The target is a type II toxin-antitoxin system RelE/ParE family toxin from Planctomycetia.

Target sequence: MGVAAWTPVAEEDLDDILFQIAVVDGRPETAERIYGEIRDRANEHAARNLPPVKHPLAPSEWSYFRHKRWLLFYRLHTNGIEVMRLIDGVRDLPRQLPENE

Starting nanobody, numbered sequentially along the chain: QVQLVESGGGPVEAGGSLRLSCAASGRTSSIKYLAWFRQAPGKEREFLSVLRQSSGITSIADSVKGRFTMSRDPAKITVYLQMNGLKPEDTAVYYCAARSGGTYSGVTNWEEYADWGQGTQVTVSS

Predicted structure:
Amino acid sequence: MGVAAWTPVAEEDLDDILFQIAVVDGRPETAERIYGEIRDRANEHAARNLPPVKHPLAPSEWSYFRHKRWLLFYRLHTNGIEVMRLIDGVRDLPRQLPENE
Amino acid sequence: QVQLVESGGGPVEAGGSLRLSCAASGRTSSIKYLAWFRQAPGKEREFLSVLRQSSGITSIADSVKGRFTMSRDPAKITVYLQMNGLKPEDTAVYYCAARSGGTYSGVTNWEEYADWGQGTQVTVSS
Repeated sequence: MGVAAWTPVAEEDLDDILFQIAVVDGRPETAERIYGEIRDRANEHAARNLPPVKHPLAPSEWSYFRHKRWLLFYRLHTNGIEVMRLIDGVRDLPRQLPENE
Repeated sequence: QVQLVESGGGPVEAGGSLRLSCAASGRTSSIKYLAWFRQAPGKEREFLSVLRQSSGITSIADSVKGRFTMSRDPAKITVYLQMNGLKPEDTAVYYCAARSGGTYSGVTNWEEYADWGQGTQVTVSS
């Protein structure tokens, strides 16, 4: 379990979060720090053999962890983890996640 | 390729209002960011506003905040710039631009935009 690979959807989730912080809220240094934190946390998680944590609203094959207010959803992958979604845990989770999994 | 066509410019008296439109066509599903810029004679293009296409969320440059607002019609991929309280210093060519790649970090930099309209002239008389 060496690296975190990011799906195109997860990359867009991250860009959406950073657009809000850097451009809308006018805090580009904070956005740069959050970017690094999220990337590093995902790679650290991929390098560890932690027991999976499941979310009742997510597909059964996905696991997740929290970084600050955000939930990072992933599935296990031959070479680490695959980040499927990065979702604001304060917002409407049912609308952001796939329903039938 | 994305094509952009601005409209709605023209002469206006100081204190007046205009609404600019930008109609996008072509490979519009690839658009990630849409922005308004303006260019006064002898000056560089100035960032005015940006819209993130996926969320519809906008940001307005501080220099025009409170007077200009950006909006869209997602059914037609048309974005608008509502300009109120116009001043002679707002006289410029107004451009719509689209960006299909990259990240949030370049959205205020005109050099990061690949697709541009022809521009529409706004002339504010005193």

All structures and changes in binding described here were computed, not measured.

The first variant combined Tyr33→Gly in the binder's CDR1 with Tyr104→Asp in CDR3. Both tyrosines had hydrogen-bonded to the target's Asp15 and leaned on Phe19, and Tyr104 also covered Leu18, Ala22 and Ala31. The predicted consequence was greatly weakened binding, and the starting design remained the reference. No reliable pose emerged, plausibly because two rings were gone and a carboxylate faced an acidic helix.

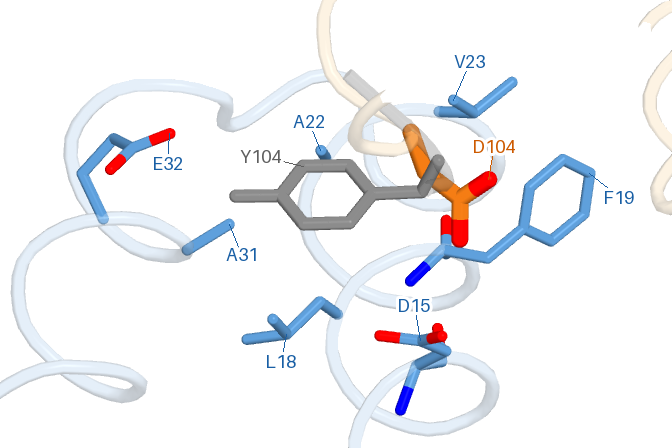
Tyr104→Asp near the target's Asp15, Leu18 and Phe19, with the old side chain gray, the new one orange and target residues blue. Here and below, any dashes link polar atoms that lie close in one sampled model; the discussion ignores those that don't recur across predictions.

Next came Ser55→Thr, where CDR2 grazed the target's Asp16, and Tyr104→Ile. This binder was a far weaker predicted hit than the reference and was dropped. Again it could not be placed with confidence, hinting that hydrophobicity alone could not substitute for the ring.

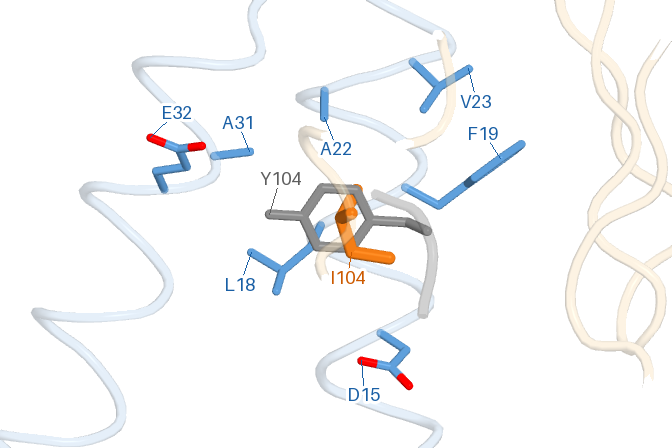
Tyr104→Ile near the target's Leu18, Phe19 and Ala22.

Ser55→Ile was paired with Ile57→Ala, a CDR2 position resting on the target's Phe19. Against the reference, the variant won on predicted affinity and took its place. Ile55 lay against Asp16, Ala57 still reached Phe19, and the binder's Ser54 gained a hydrogen bond to Asp16. The loop may have seated better, though neither replacement was tested alone.

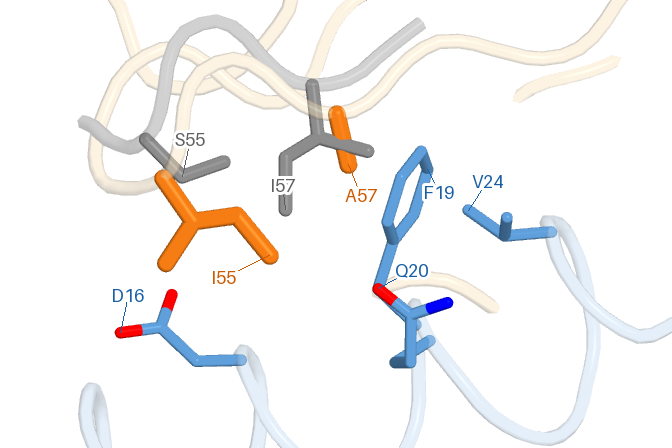
Ile57→Ala and Ser55→Ile with the target's Asp16, Phe19, Gln20 and Val24.

In CDR3, Thr103→Ser changed a residue brushing the target's Asp15, and Ser105→Arg one with no steady partner. What the pair did to modelled binding was strengthen it, and both were kept. Ser103 remained marginal, while Arg105 formed a salt bridge with the target's Glu32. That charge pairing was the likelier cause, despite polar contacts lost at the binder's Tyr33 and Arg52.

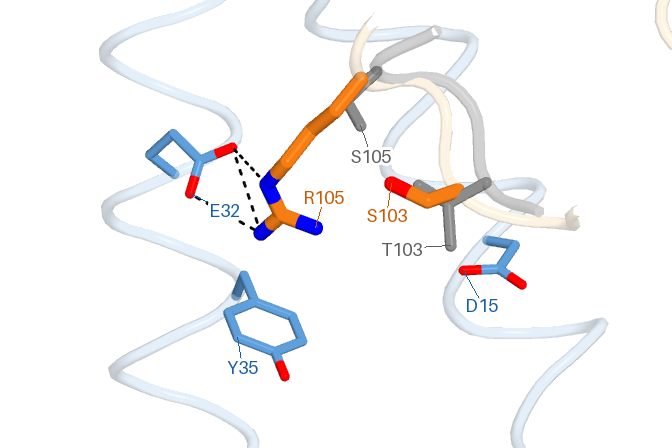
Ser105→Arg and Thr103→Ser with the target's Asp15, Glu32 and Tyr35.

Arg52→Gly and Ile55→Leu followed in CDR2. Arg52 had bridged to the target's Glu12 and Asp16 while lying across Asp15 and Phe19, and Ile55 had rested on Asp16. The variant's computed affinity appeared lower, so the reference stood. Gly52 only skimmed Phe19 and Leu55 the target's Arg91, which probably left the acidic patch poorly matched.

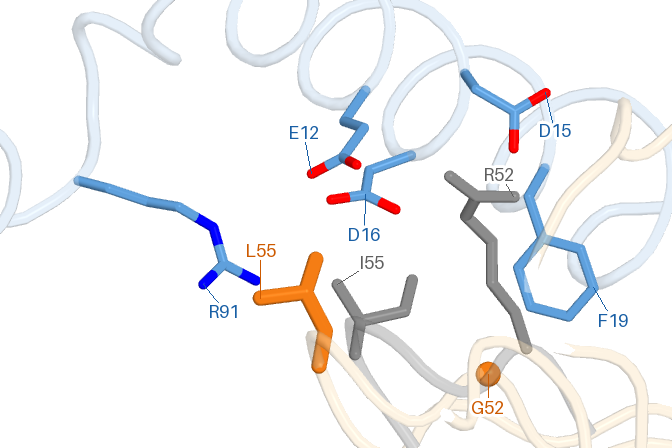
Arg52→Gly and Ile55→Leu with the target's Glu12, Asp15, Asp16, Phe19 and Arg91.

Ser54→Lys altered a CDR2 contact with the target's Glu12 and Asp16, and Arg105→Leu the partner of Glu32. The consequence was weaker predicted binding, and neither was retained. Lys54 bridged to Glu12 and Asp16, but Leu105 found no partner and the binder's Tyr104 lost its hydrogen bond to Glu32. The new bridges apparently did not repay those losses.

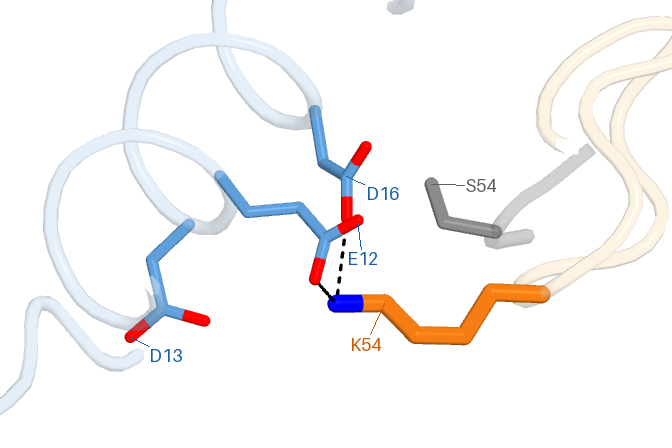
Ser54→Lys beside the target's Glu12, Asp13 and Asp16.

Arg52→Lys, at the acidic patch, came with Tyr104→Arg, whose ring had spanned the target's Leu18, Phe19, Ala22, Val23 and Ala31. This binder was modelled as a weaker hit and set aside. Lys52 paired with Asp15 and Asp16 and Arg104 with Glu32, but position 104 no longer covered either alanine. Charge seemed a poor exchange for a broad nonpolar face.

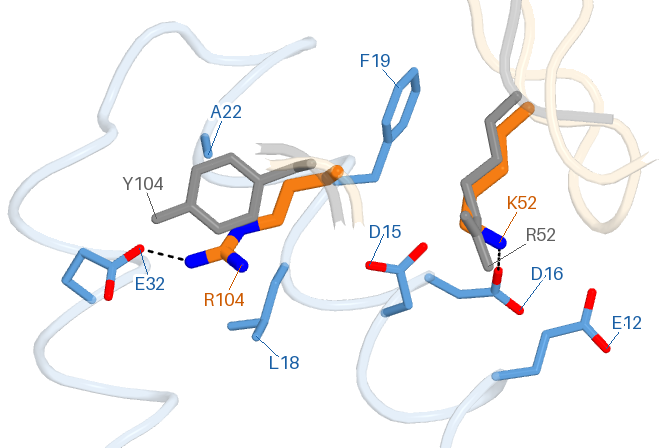
Tyr104→Arg and Arg52→Lys with the target's Asp15, Asp16, Phe19 and Glu32.

The next variant carried Tyr104→Trp and Ser59→Gly, at a CDR2 serine hydrogen-bonded to the backbone of the target's Val23. It roughly tied on predicted affinity, leaving the reference unchanged. Gly59 made only glancing contacts, but Trp104 covered Leu18, Phe19, Ala22, Ala31 and Glu32, suggesting that another large aromatic could serve.

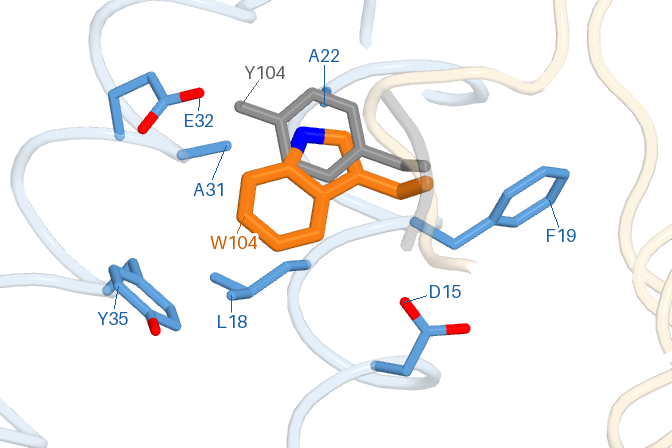
Tyr104→Trp against the target's Leu18, Phe19, Ala22, Ala31 and Glu32.

Tyr33→Arg replaced a ring on the target's Phe19, and Gly102→Tyr a CDR3 residue just touching Asp15. What they did to computed binding was weaken it sharply, and both were discarded. Tyr102 reached Glu12, but Arg33 held no steady contact and the binder's Ala57 left Phe19. Uncovering that phenylalanine was a plausible cost.

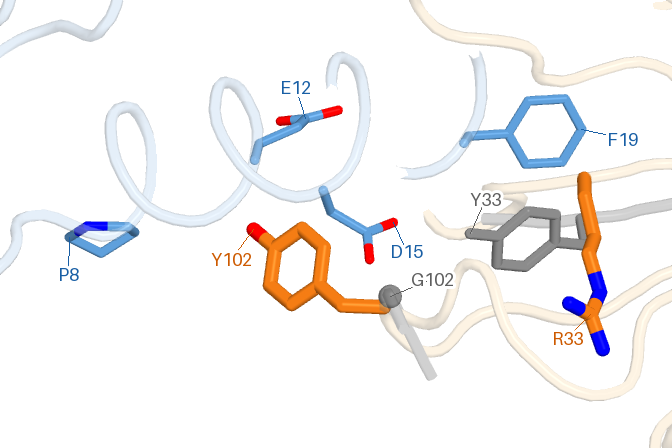
Gly102→Tyr and Tyr33→Arg with the target's Pro8, Glu12, Asp15 and Phe19.

Val50→Met and Ala57→Tyr enlarged two CDR2 residues that met the target's Phe19. Predicted affinity appeared far lower than that of the reference, which stayed. No dependable pose was found, perhaps because the space around Phe19 could not take the added bulk.

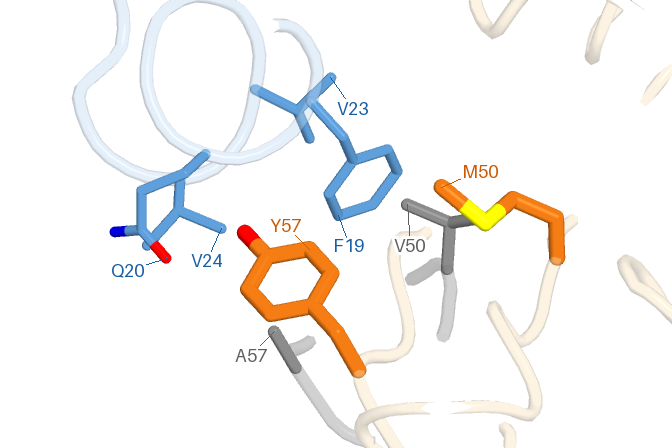
Ala57→Tyr and Val50→Met near the target's Phe19, Gln20, Val23 and Val24.

In CDR3, Gly102→Arg, at the edge of the target's Asp15, accompanied Val107→Ile, which sat on Val23. The predicted consequence was essentially preserved binding, and the reference was kept. Ile107 extended to Phe19, and Arg102 bridged to the target's Glu11 and Asp15. Any gain may have been offset by repulsion from the target's nearby Arg39 and the lost hydrogen bond from the binder's Ser59.

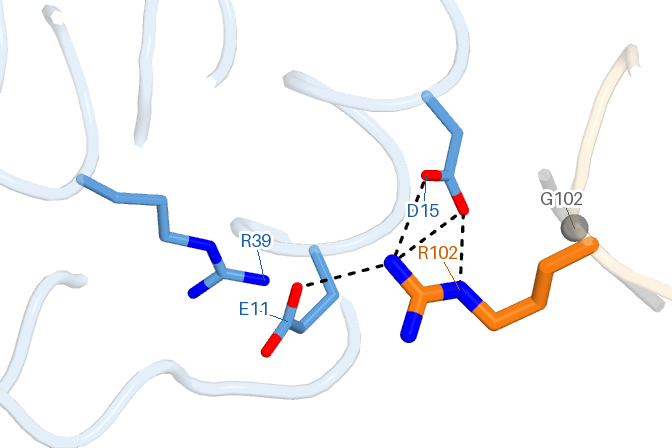
Gly102→Arg among the target's Glu11, Asp15 and Arg39.

Gly101→Lys and Thr108→Tyr changed two CDR3 residues without lasting target contacts. This binder was a stronger predicted hit and became the reference. Tyr108 settled on the target's Val23, taking over from the binder's Val107, while Lys101 stayed unengaged. The ring probably covered that nonpolar spot better, although the lysine's charge might also have helped near an acidic surface.

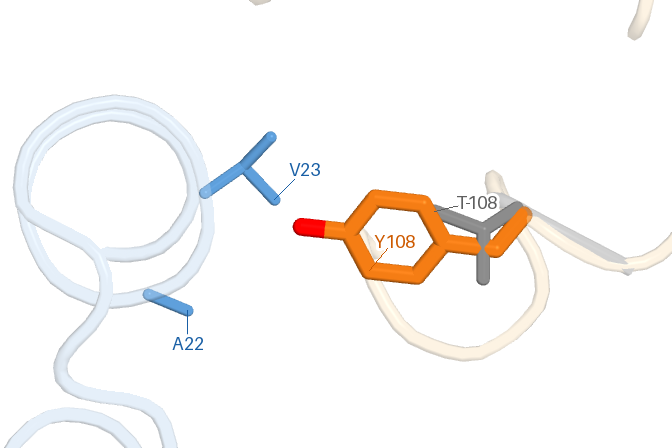
Thr108→Tyr beside the target's Ala22 and Val23.

Thr58→Ile, where CDR2 brushed the target's Val24, was combined with Tyr104→Asn, on the patch around Leu18. Against the reference, the variant lost heavily on modelled affinity and went no further. Ile58 stayed peripheral, and Asn104 reached only Phe19 and the Asp15 backbone, presumably too small and polar to cover the patch.

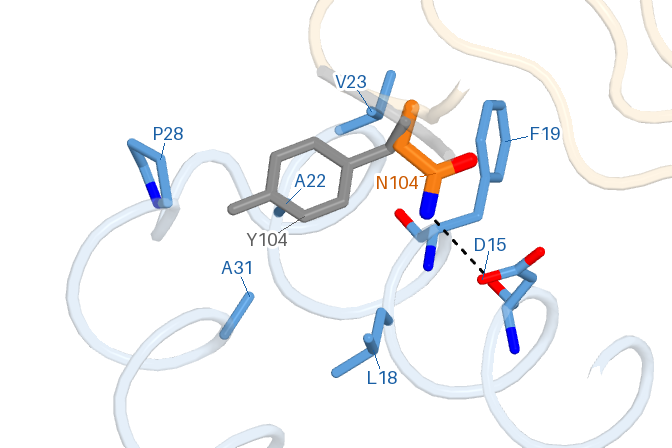
Tyr104→Asn near the target's Asp15, Leu18, Phe19 and Ala22.

Val50→His changed a contact with the target's Phe19, and Ser54→Arg one with Glu12 and Asp16. What this did to predicted binding was weaken it, so the reference held. His50 still met Phe19, and Arg54 bridged to Asp13 and Asp16 but approached the target's Arg85. Either that repulsion or a polar ring against Phe19 could have been responsible.

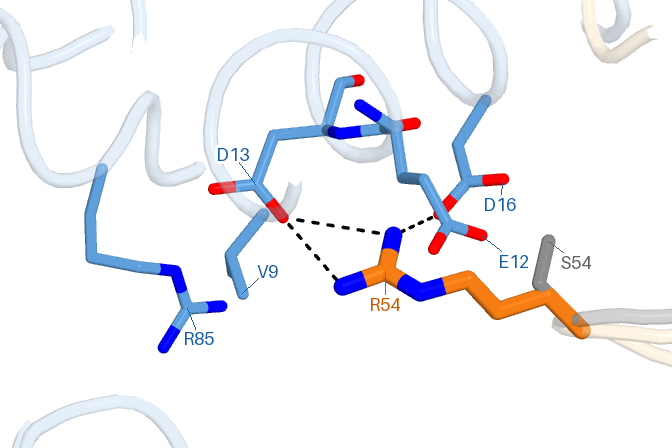
Ser54→Arg with the target's Glu12, Asp13, Asp16 and Arg85.

Tyr104→Arg returned on the nonpolar patch, now with Ile55→Thr over the target's Asp16. Computed affinity appeared far below that of the reference, and the pair was dropped. Thr55 kept its contact and Arg104 again bridged to Glu32, but it missed Val23 and Ala31, consistent with a need for the ring.

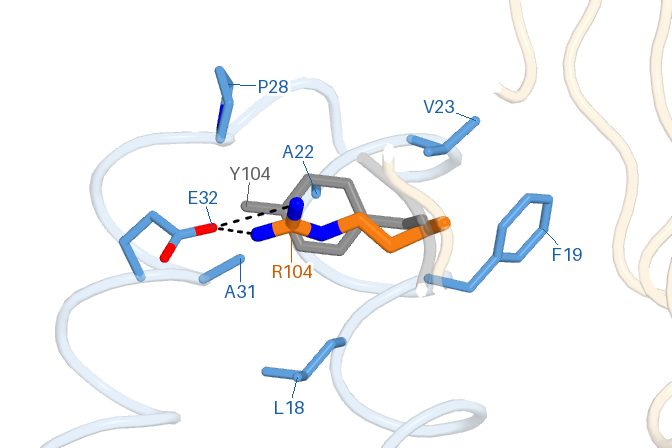
Tyr104→Arg with the target's Leu18, Phe19, Ala22 and Glu32.

Arg52→His and Ser54→Arg altered two residues bonded to the target's Asp16. The predicted consequence was much weaker binding, and neither was adopted. His52 offered Asp16 a hydrogen bond instead of a salt bridge, and Arg54, though paired with Asp13 and Asp16, again neared Arg85. Positive charge apparently served better at position 52 than at 54.

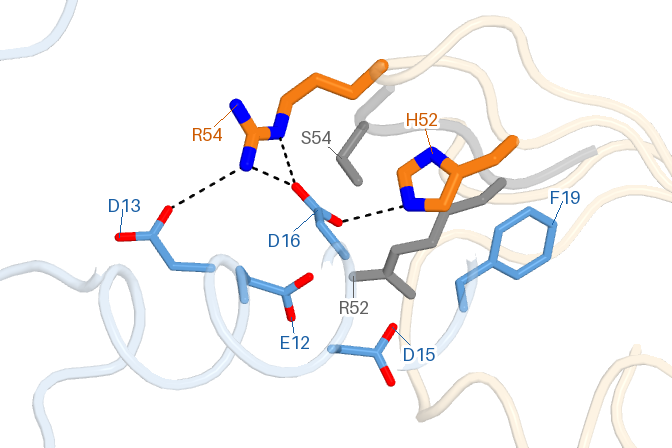
Arg52→His and Ser54→Arg with the target's Glu12, Asp13, Asp15, Asp16 and Phe19.

Val50→Leu, on the target's Phe19, was joined by Ile55→Asn, on Asp16. This binder was a far weaker hit in the prediction and was not kept. Leu50 still met Phe19, while Asn55 drew back from Asp16. So modest a change in contacts did not explain the size of the loss.

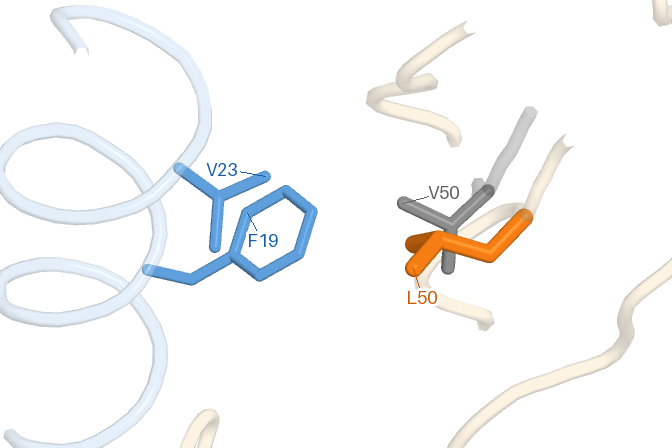
Val50→Leu beside the target's Phe19 and Val23.

Thr58→Ser and Ser103→Thr exchanged small hydroxyl side chains that skimmed the target's Val24 and Asp15, respectively. The variant about tied with the reference on predicted affinity and did not replace it. Both contacts stayed faint, as suited rim positions, although the binder's Ala57 slipped off Phe19.

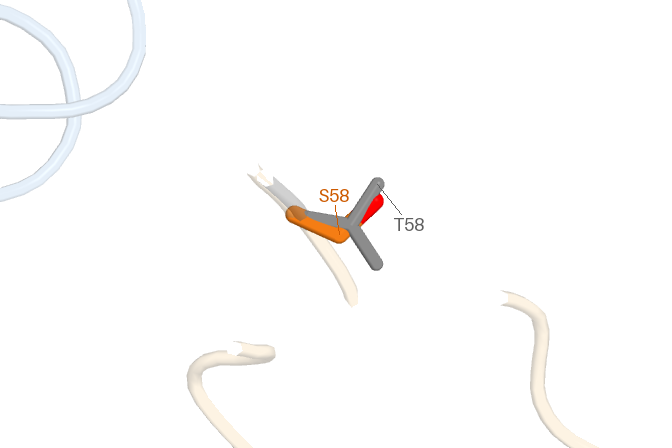
Thr58→Ser, with no target residue close enough to be drawn.

The best design therefore carried Ser55→Ile, Ile57→Ala, Gly101→Lys, Thr103→Ser, Ser105→Arg and Thr108→Tyr. It had a confidently modelled interface and was predicted to bind far better than the starting nanobody.

Final sequence: QVQLVESGGGPVEAGGSLRLSCAASGRTSSIKYLAWFRQAPGKEREFLSVLRQSIGATSIADSVKGRFTMSRDPAKITVYLQMNGLKPEDTAVYYCAARSKGSYRGVYNWEEYADWGQGTQVTVSS

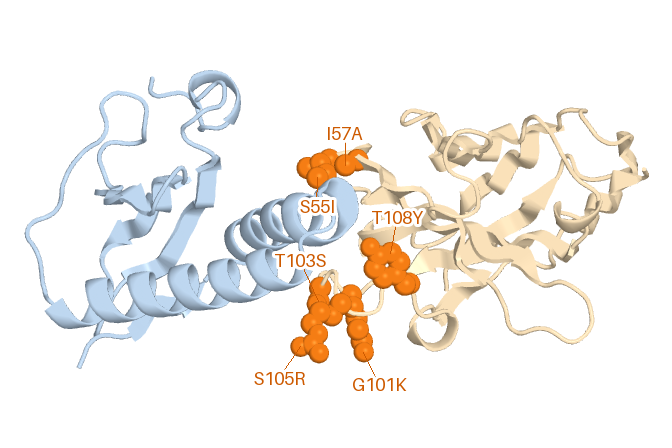
The final complex, with the target pale blue, the binder pale orange and side chains that differ from the start as orange spheres.

The predictions favored a binder that covered the target's helical nonpolar patch around Phe19 and Val23 and complemented the acids beside it. On the binder, that meant a large aromatic at 104, tyrosine or possibly tryptophan, with Tyr33, a compact Val50 and a small Ala57 around Phe19, and Tyr108 and Ser59 on Val23. The target's Glu12, Asp15 and Asp16 were best met by the binder's Lys32 and Arg52, supported by Ser54 and Ile55. Arginine at 105 also appeared useful, although its bridge to the target's Glu32 was not among the final design's steady contacts.

The predictions disfavored variants with a nonaromatic residue at 104, a replaced Tyr33 or Arg52, extra bulk at 50, or a long basic side chain at 54, where arginine approached the target's Arg85. Because replacements always came in pairs, these preferences remained inferences, firmest where several variants agreed, as at 104. New salt bridges alone did not reliably improve predicted binding, and the favored designs kept Phe19 and its neighbors covered.